Biochemist: Which surface does this nanobody cover? The target is an AtuA-like ferredoxin-fold domain-containing protein from Pseudomonadota.

Target sequence: MTQWVKLHEIAHARAGDKGNRLNISLIPYDDAHWPLLLEQVSAQKVKAWFAHRGATQVVRYELPNLKALNFVIDNVLEGGVNTSLNLDKHGKSNSFRLLDMPVQIETHKGDN

Starting nanobody: EVQLLESGGGEVQPGGSLRLSCAASGSPISLYLMSWYRQAPGKQREWVSTIMASGKSYYAESVKGRFTISRDNAKNTLYLQMSSLRAEDTAVYYCARPNPKGLRRGGRGHYWGQGTLVTVKP

Predicted complex (target, then binder):
């Protein structure tokens, strides 16, 4: 019994940028779901998820004492490739983009 | 209905070992992420360990290398093998099946056991 949910259902995020480099912290609401983030929110998946915005490199850092992941994402462009030159204004929208990522969870019938 | 029943708690000397059990009913635990939490007196409940449906195990840094989570799918039972116990491990230990809907409600939607007390003497 598996289902797809959006990442914002199990985690919150905060984004910042400097130049063309985006930094996103991802933190589960419950530490018990930190392993699910480790397994499913890989640098490779994040790179694909931001590819339409121009992402060329993603590095994932693990912060196990904080139960957090940190992503450094290069060359992200707001609204897709070649559509934005103001990366500082778009940090908040990029965290929402990450939180829209689908993840699989196992659920019991009747869980809501 | 999912029910979880912990056992195996007790008193132990520093450096000692205990194995906690969590007998589950109502659904197979092998299909779900299963976790152990603990709560010391006057403290917030904290996560200890998770075993994924795949069988892969994860631990809080404070217990890594000392505790082992495992399960027996045929018995529908979750285990926590605790070794090298310290005074700071004294707590009521709970097994749980976390539910994403319960996360924003402080875990109220999770399936919880009743807890089992582990006391490590000073």
């Amino acid at each position: 019994m598996t289902q797809w949910v959006k990442l914002h259902e199990i985690a919150h995020a905060r984004a910042g940028d400097k130049g063309n480099r985006l930094n996103i912290s991802l933190i589960p609401y419950d530490d018990a779901h930190w392993p699910l983030l480790l397994e499913q929110v890989s640098a490779q998946k994040v790179k694909a998820w931001f590819a339409h915005r121009g992402a060329t490199q993603v590095v994932r850092y693990e912060l196990p004492n904080l139960k957090a992941l940190n992503f450094v994402i290069d060359n992200v462009l707001e609204g897709g490739v070649n559509t934005s030159l103001n990366l500082d204004k778009h940090g908040k929208s990029n965290s929402f983009r990450l939180l829209d990522m689908p993840v699989q969870i196992e659920t019991h019938k009747g869980d809501n | 209905e999912v029910q979880l029943l912990e056992s195996g708690g007790g008193e132990v000397q520093p450096g000692g070992s205990l194995r906690l059990s969590c007998a589950a009913s109502g659904s197979p635990i092998s299909l779900y992420l299963m976790s152990w939490y603990r709560q010391a007196p006057g403290k917030q409940r904290e996560w200890v360990s998770t075993i994924m449906a795949s069988g892969k195990s994860y631990y809080a840094e404070s217990v890594k290398g000392r505790f082992t989570i495992s399960r027996d799918n045929a018995k529908n039972t979750l285990y926590l093998q605790m070794s090298s116990l310290r005074a700071e491990d004294t707590a009521v230990y709970y097994c749980a099946r976390p539910n994403p809907k319960g996360l924003r409600r402080g875990g109220r939607g999770h399936y919880w056991g009743q807890g089992t007390l582990v006391t490590v003497k000073p």

Structural biologist: It covers a helical patch and neighboring loops, where acidic and hydrophobic side chains mix. Every structure and outcome here is a prediction, and none rests on a binding measurement. Numbering runs sequentially along each chain, with no antibody scheme.

Biochemist: What happens with S54V in CDR2 and H110F in CDR3?

Structural biologist: The pair is predicted to bind far more weakly than the parent, meaning the best design so far. Binder S54 has no regular partner, whereas H110 hydrogen-bonds to target D30. Losing that bond may matter, but the variant cannot be placed reliably.

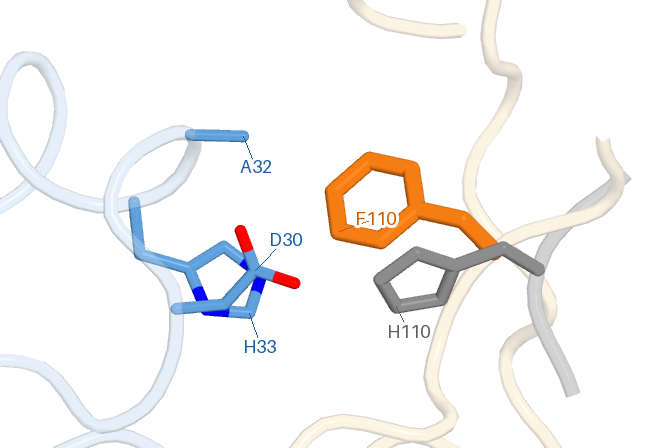
H110F beside target D30, A32 and H33, with the old side chain gray, the new one orange and target residues blue. In every panel, a dashed line is a polar contact in that particular model; the discussion ignores those that don't recur across predictions.

Biochemist: And K56S in CDR2 with R104G in CDR3?

Structural biologist: The predicted effect is positive, and this becomes the parent. Either residue at 56 only grazes target E39, while glycine gives up the arginine's packing against target Y29. Binder R97 and Y111 also lose their bonds to target D111, so the contacts don't explain the gain.

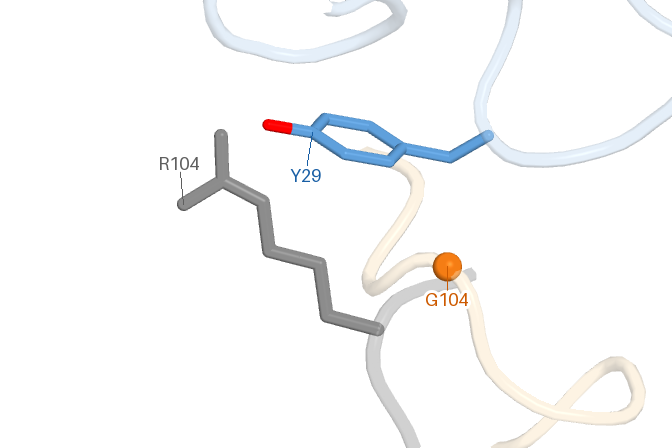
R104G near target Y29, with the old binder superimposed on the new pose.

Biochemist: What does M52L do in CDR2?

Structural biologist: It ties by the score, so the parent stays. Leucine, similarly hydrophobic, lies against target P35, L36 and E39 just as methionine does, although binder Y58 loses its hold on E39.

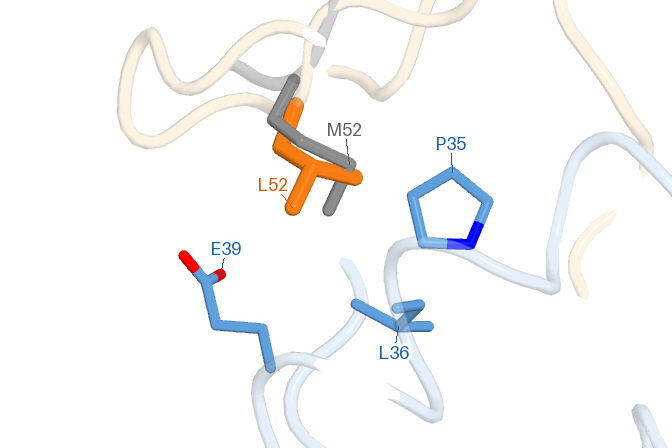
M52L with target P35, L36 and E39.

Biochemist: How about L31S in CDR1?

Structural biologist: The calculation has no preference, and the substitution isn't kept. Leucine rests against target H108, while the smaller serine just brushes target E106 and T107. That packing appears dispensable.

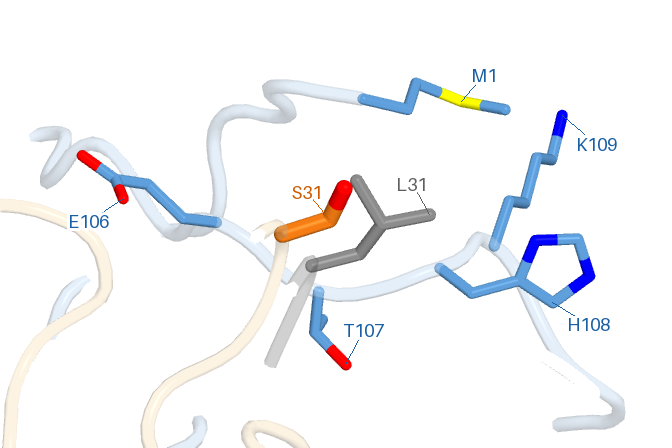
L31S near target E106, T107 and H108.

Biochemist: Suppose L31S comes with H110F?

Structural biologist: That design is inferior by the score. Binder S31 makes a main-chain hydrogen bond with target T107, but F110 trades the bond to target D30 for packing against D30, A32 and H33. The nanobody shifts, and its framework residues Y37 and T50 lose their original hydrogen bonds.

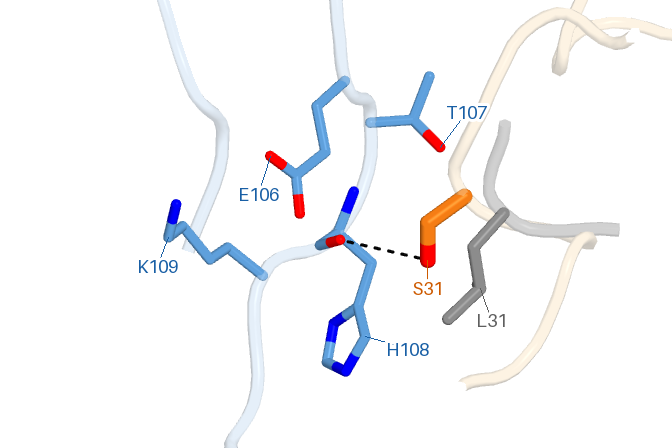
L31S alongside target E106, T107, H108 and K109.

Biochemist: What about G104P in CDR3?

Structural biologist: The predicted effect is neutral, so glycine stays. Neither residue keeps a contact with the target, and despite some rearranged contacts elsewhere, the loop seems to tolerate the more rigid proline.

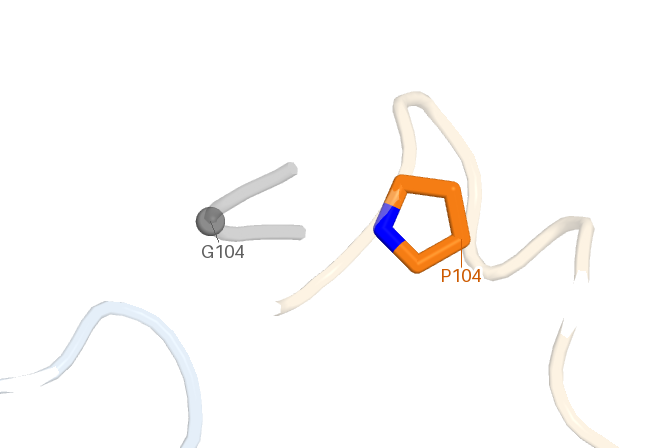
G104P, with the old binder overlaid on the new pose and no target residue near enough to draw.

Biochemist: And I29V, M52L and R108E, one in each CDR?

Structural biologist: Predicted binding is about the same, and the parent stands. Binder positions 29 and 108 have no lasting target contact before or after, which may be why even a charge reversal passes unnoticed. L52 again preserves methionine's packing.

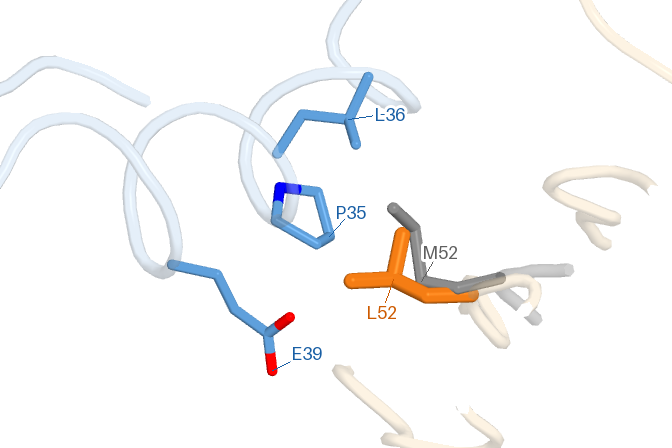
M52L against target P35, L36 and E39.

Biochemist: What does H110F do alone?

Structural biologist: It is predicted to bind more weakly. Phenylalanine sits against target D30, A32 and H33, but lacks the ring nitrogens that let histidine hydrogen-bond to D30. The binder moves, and its T50 loses the bond to target A32's backbone. Packing seems a poor substitute for that polar link.

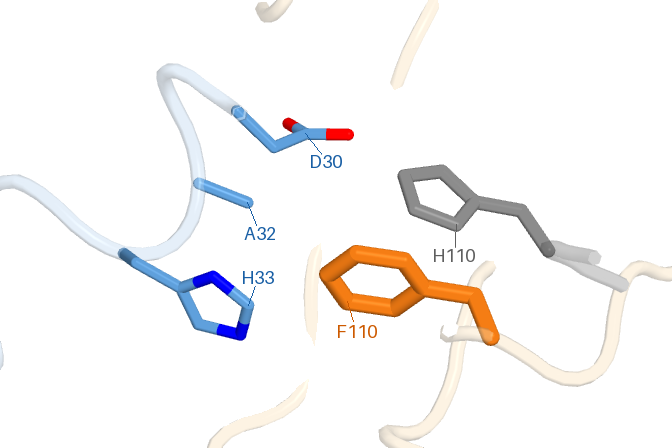
H110F with target D30, A32 and H33.

Biochemist: How do P98D and G102A fare in CDR3?

Structural biologist: The calculation strongly disfavors them and finds no trustworthy pose. In the parent, P98 rests on target A32, and G102 shares a backbone hydrogen bond with target E9. Aspartate may suit this acidic neighborhood poorly, or alanine may strain the loop; the two effects aren't separated.

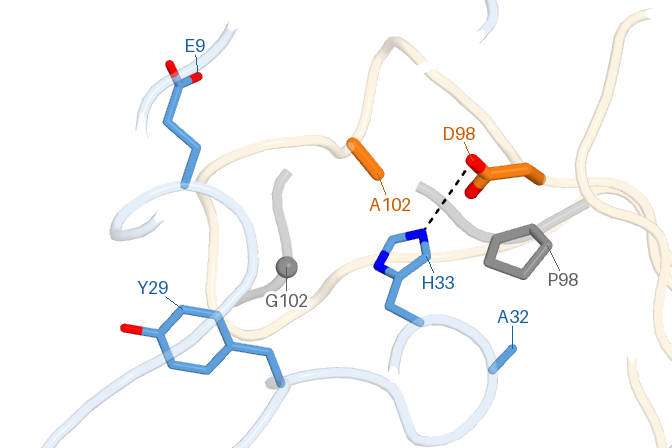
P98D and G102A near target E9, Y29, A32 and H33.

Biochemist: What if L31S and M52L join L103D in CDR3?

Structural biologist: This design is predicted to bind more tightly and becomes the parent. S31 bonds backbone to backbone with target T107, L52 retains its packing, and D103 drops leucine's faint touch on target Y29. Target E39 now hydrogen-bonds to binder S54 instead of Y58. The first two substitutions are neutral singly, but L103D isn't tested alone, so credit belongs to the combination.

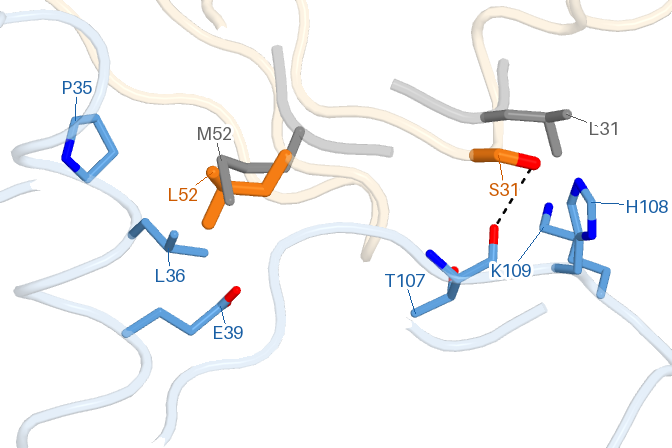
M52L and L31S with target P35, L36, E39, T107 and H108.

Biochemist: And L33V, S54R and P100H, across the three CDRs?

Structural biologist: Their predicted effect is strongly negative. In the parent, L33 contacts target H33 and L36, S54 bonds to target E39, and P100 meets target I10 and I105. All three sites change together and no dependable pose emerges, so the cause stays open.

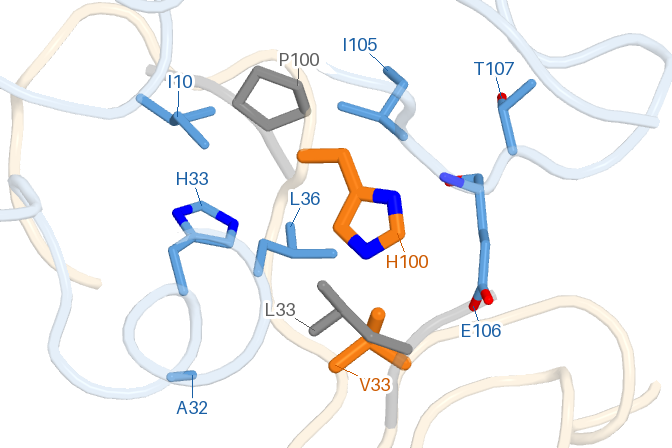
P100H and L33V among target I10, H33, L36 and I105.

Biochemist: What about S54G by itself?

Structural biologist: It is disfavored by the calculation. Glycine lacks the hydroxyl that bonds to target E39. Binder Y58 regains its own bond to that glutamate, apparently without compensating, and extra flexibility in CDR2 may also cost something.

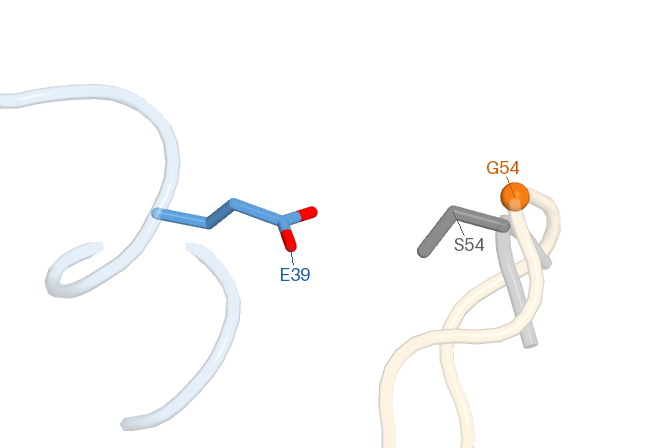
S54G beside target E39.

Biochemist: How does N99Q in CDR3 compare?

Structural biologist: It is superior by the score and is carried forward. Glutamine extends the amide side chain by one carbon, yet both residues only skim target H33, so the contacts offer no clear reason.

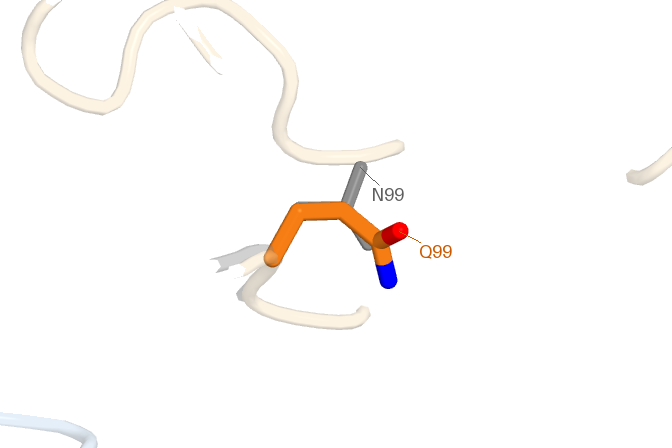
N99Q, with no target residue close enough to show.

Biochemist: And Y58E in CDR2?

Structural biologist: The score is essentially level, so tyrosine remains. Glutamate still lies against target P35 and L38, suggesting that this contact doesn't require an aromatic ring.

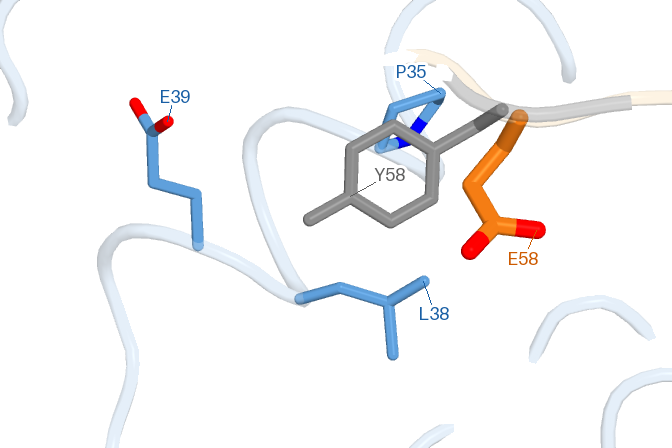
Y58E with target P35, L38 and E39.

Biochemist: What comes of L52K, Y58K and P98L together?

Structural biologist: They are predicted to bind much more weakly, with no credible placement. The parent's L52 and Y58 cover the target helix around P35, while P98 fits against target A32 and H33. Charges on that largely nonpolar patch could be costly, as could losing proline's shape.

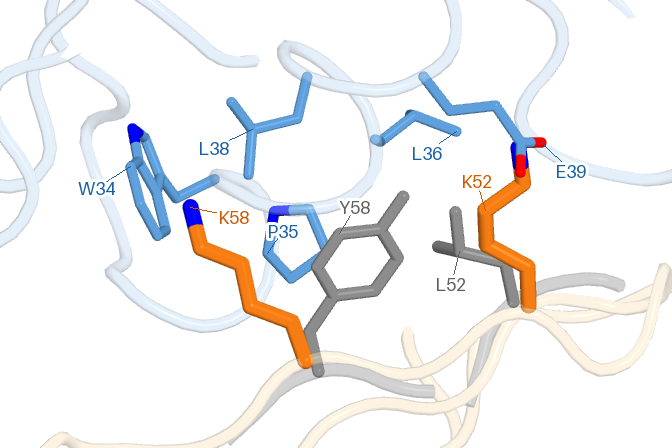
L52K and Y58K near target P35, L36, L38 and E39, with the variant overlaid on the earlier design's pose.

Biochemist: How about L52F with the reversions S56K and Q99N?

Structural biologist: That design is far inferior by the score, and its pose is uncertain. The parent's S56 and Q99 only graze target E39 and H33, respectively. Phenylalanine may crowd leucine's place by target P35 and L36, but the design also undoes the favorable N99Q, so size alone can't be blamed.

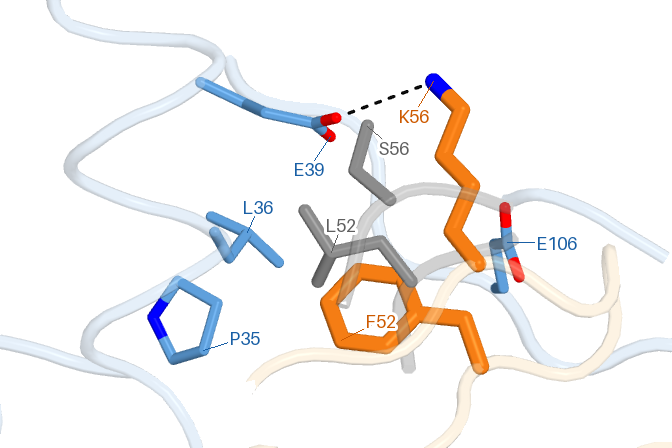
L52F and S56K near target P35, L36, E39 and E106.

Biochemist: What does H110F do in the current parent?

Structural biologist: Here the predicted effect is sharply negative. Histidine both touches and hydrogen-bonds to target D30, and with phenylalanine no convincing complex forms in the model. This again points to a need for a polar partner there.

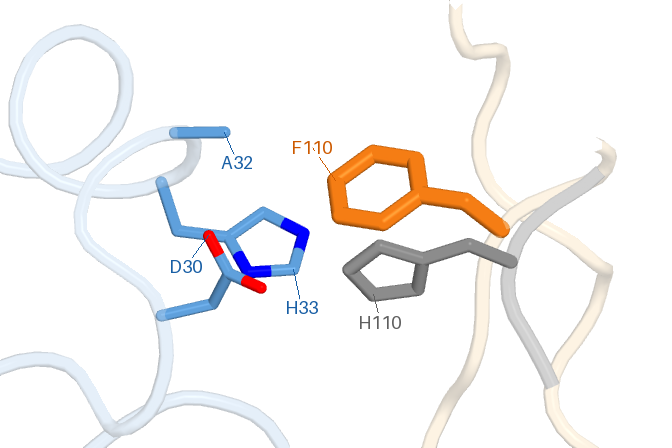
H110F by target D30, A32 and H33, with the variant superimposed on the earlier design's pose.

Biochemist: And Y32R in CDR1, with L52R and P98S?

Structural biologist: The calculation heavily disfavors them. R32 exchanges tyrosine's packing on target E106 for a salt bridge to target D111. R52 forms salt bridges with target E39 and E106 but leaves P35, and S98 only brushes the surface that proline fits against. The binder shifts, losing its S31 backbone bond to target T107. The new charge pairs apparently cannot repay the disrupted fit.

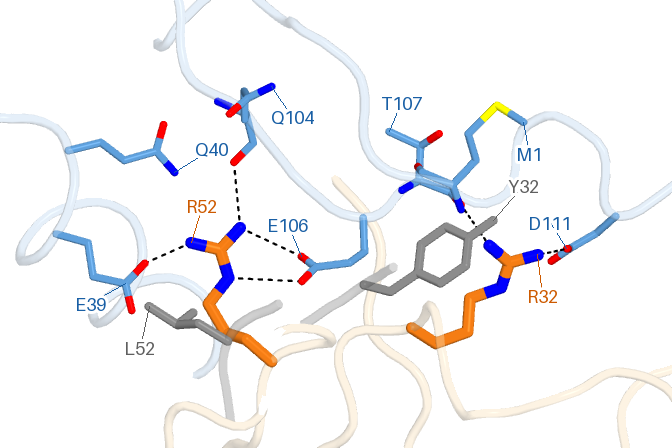
L52R and Y32R with target E39, Q104, E106, T107 and D111.

Biochemist: What about P98T alone?

Structural biologist: Much weaker binding is predicted. Threonine keeps the contact with target H33 but loses A32, and binder T50 no longer bonds to that alanine's backbone. Proline probably supplies both a snug nonpolar surface and a constraint on CDR3.

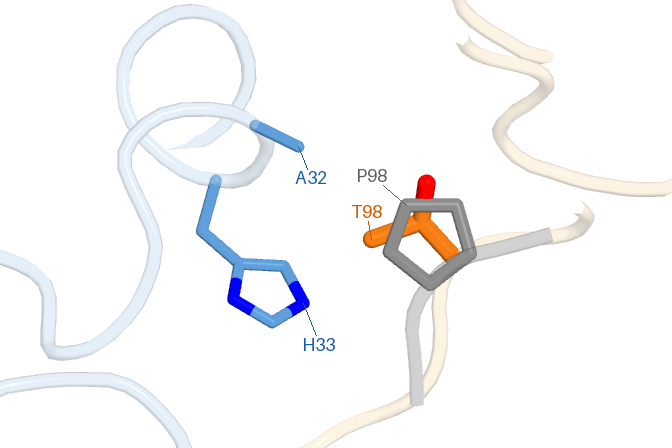
P98T beside target A32 and H33.

Biochemist: Which design is best overall?

Structural biologist: The one carrying L31S, M52L, K56S, N99Q, L103D and R104G. It is predicted to bind far more tightly than the start, with a confidently modelled interface.

Its sequence: EVQLLESGGGEVQPGGSLRLSCAASGSPISSYLMSWYRQAPGKQREWVSTILASGSSYYAESVKGRFTISRDNAKNTLYLQMSSLRAEDTAVYYCARPQPKGDGRGGRGHYWGQGTLVTVKP

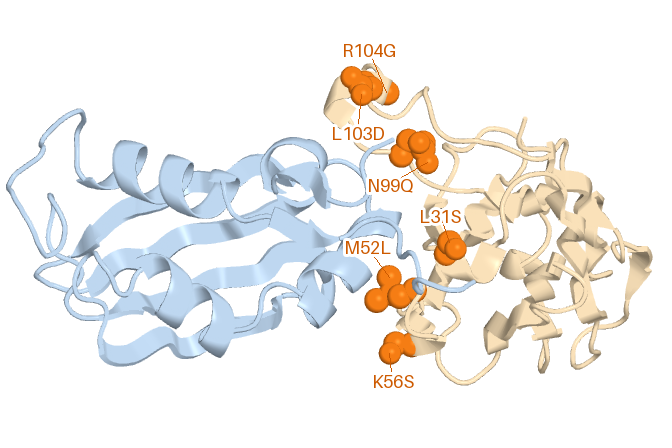
The whole final complex, with the target pale blue, the binder pale orange and side chains that differ from the start as orange spheres.

Biochemist: So what does this target want from a binder?

Structural biologist: The predictions favor hydrogen-bond donors facing its acids: binder H110 and Y37 at target D30, and binder S54 at target E39. Between those sites they favor compact packing, with binder P98 against target A32 and H33, and leucine or methionine at binder position 52 against target P35 and L36. Single substitutions give the clearest support for H110, P98 and S54, and favor glutamine over asparagine at 99 for no evident reason.

Framework W47 and T50 also hold the target around A32, though neither is varied, while binder S31 and K101 add backbone bonds to target T107 and E9. Binder positions 31, 58 and 104 tolerate the single changes tried.

The predictions argue against phenylalanine at 110, replacing the proline at 98, or removing the hydroxyl at 54. Designs adding lysine or arginine at the interface also fare badly, though always with several substitutions at once. Even on this acidic surface, the calculation appears to favor close fit and well-placed hydrogen bonds over added positive charge.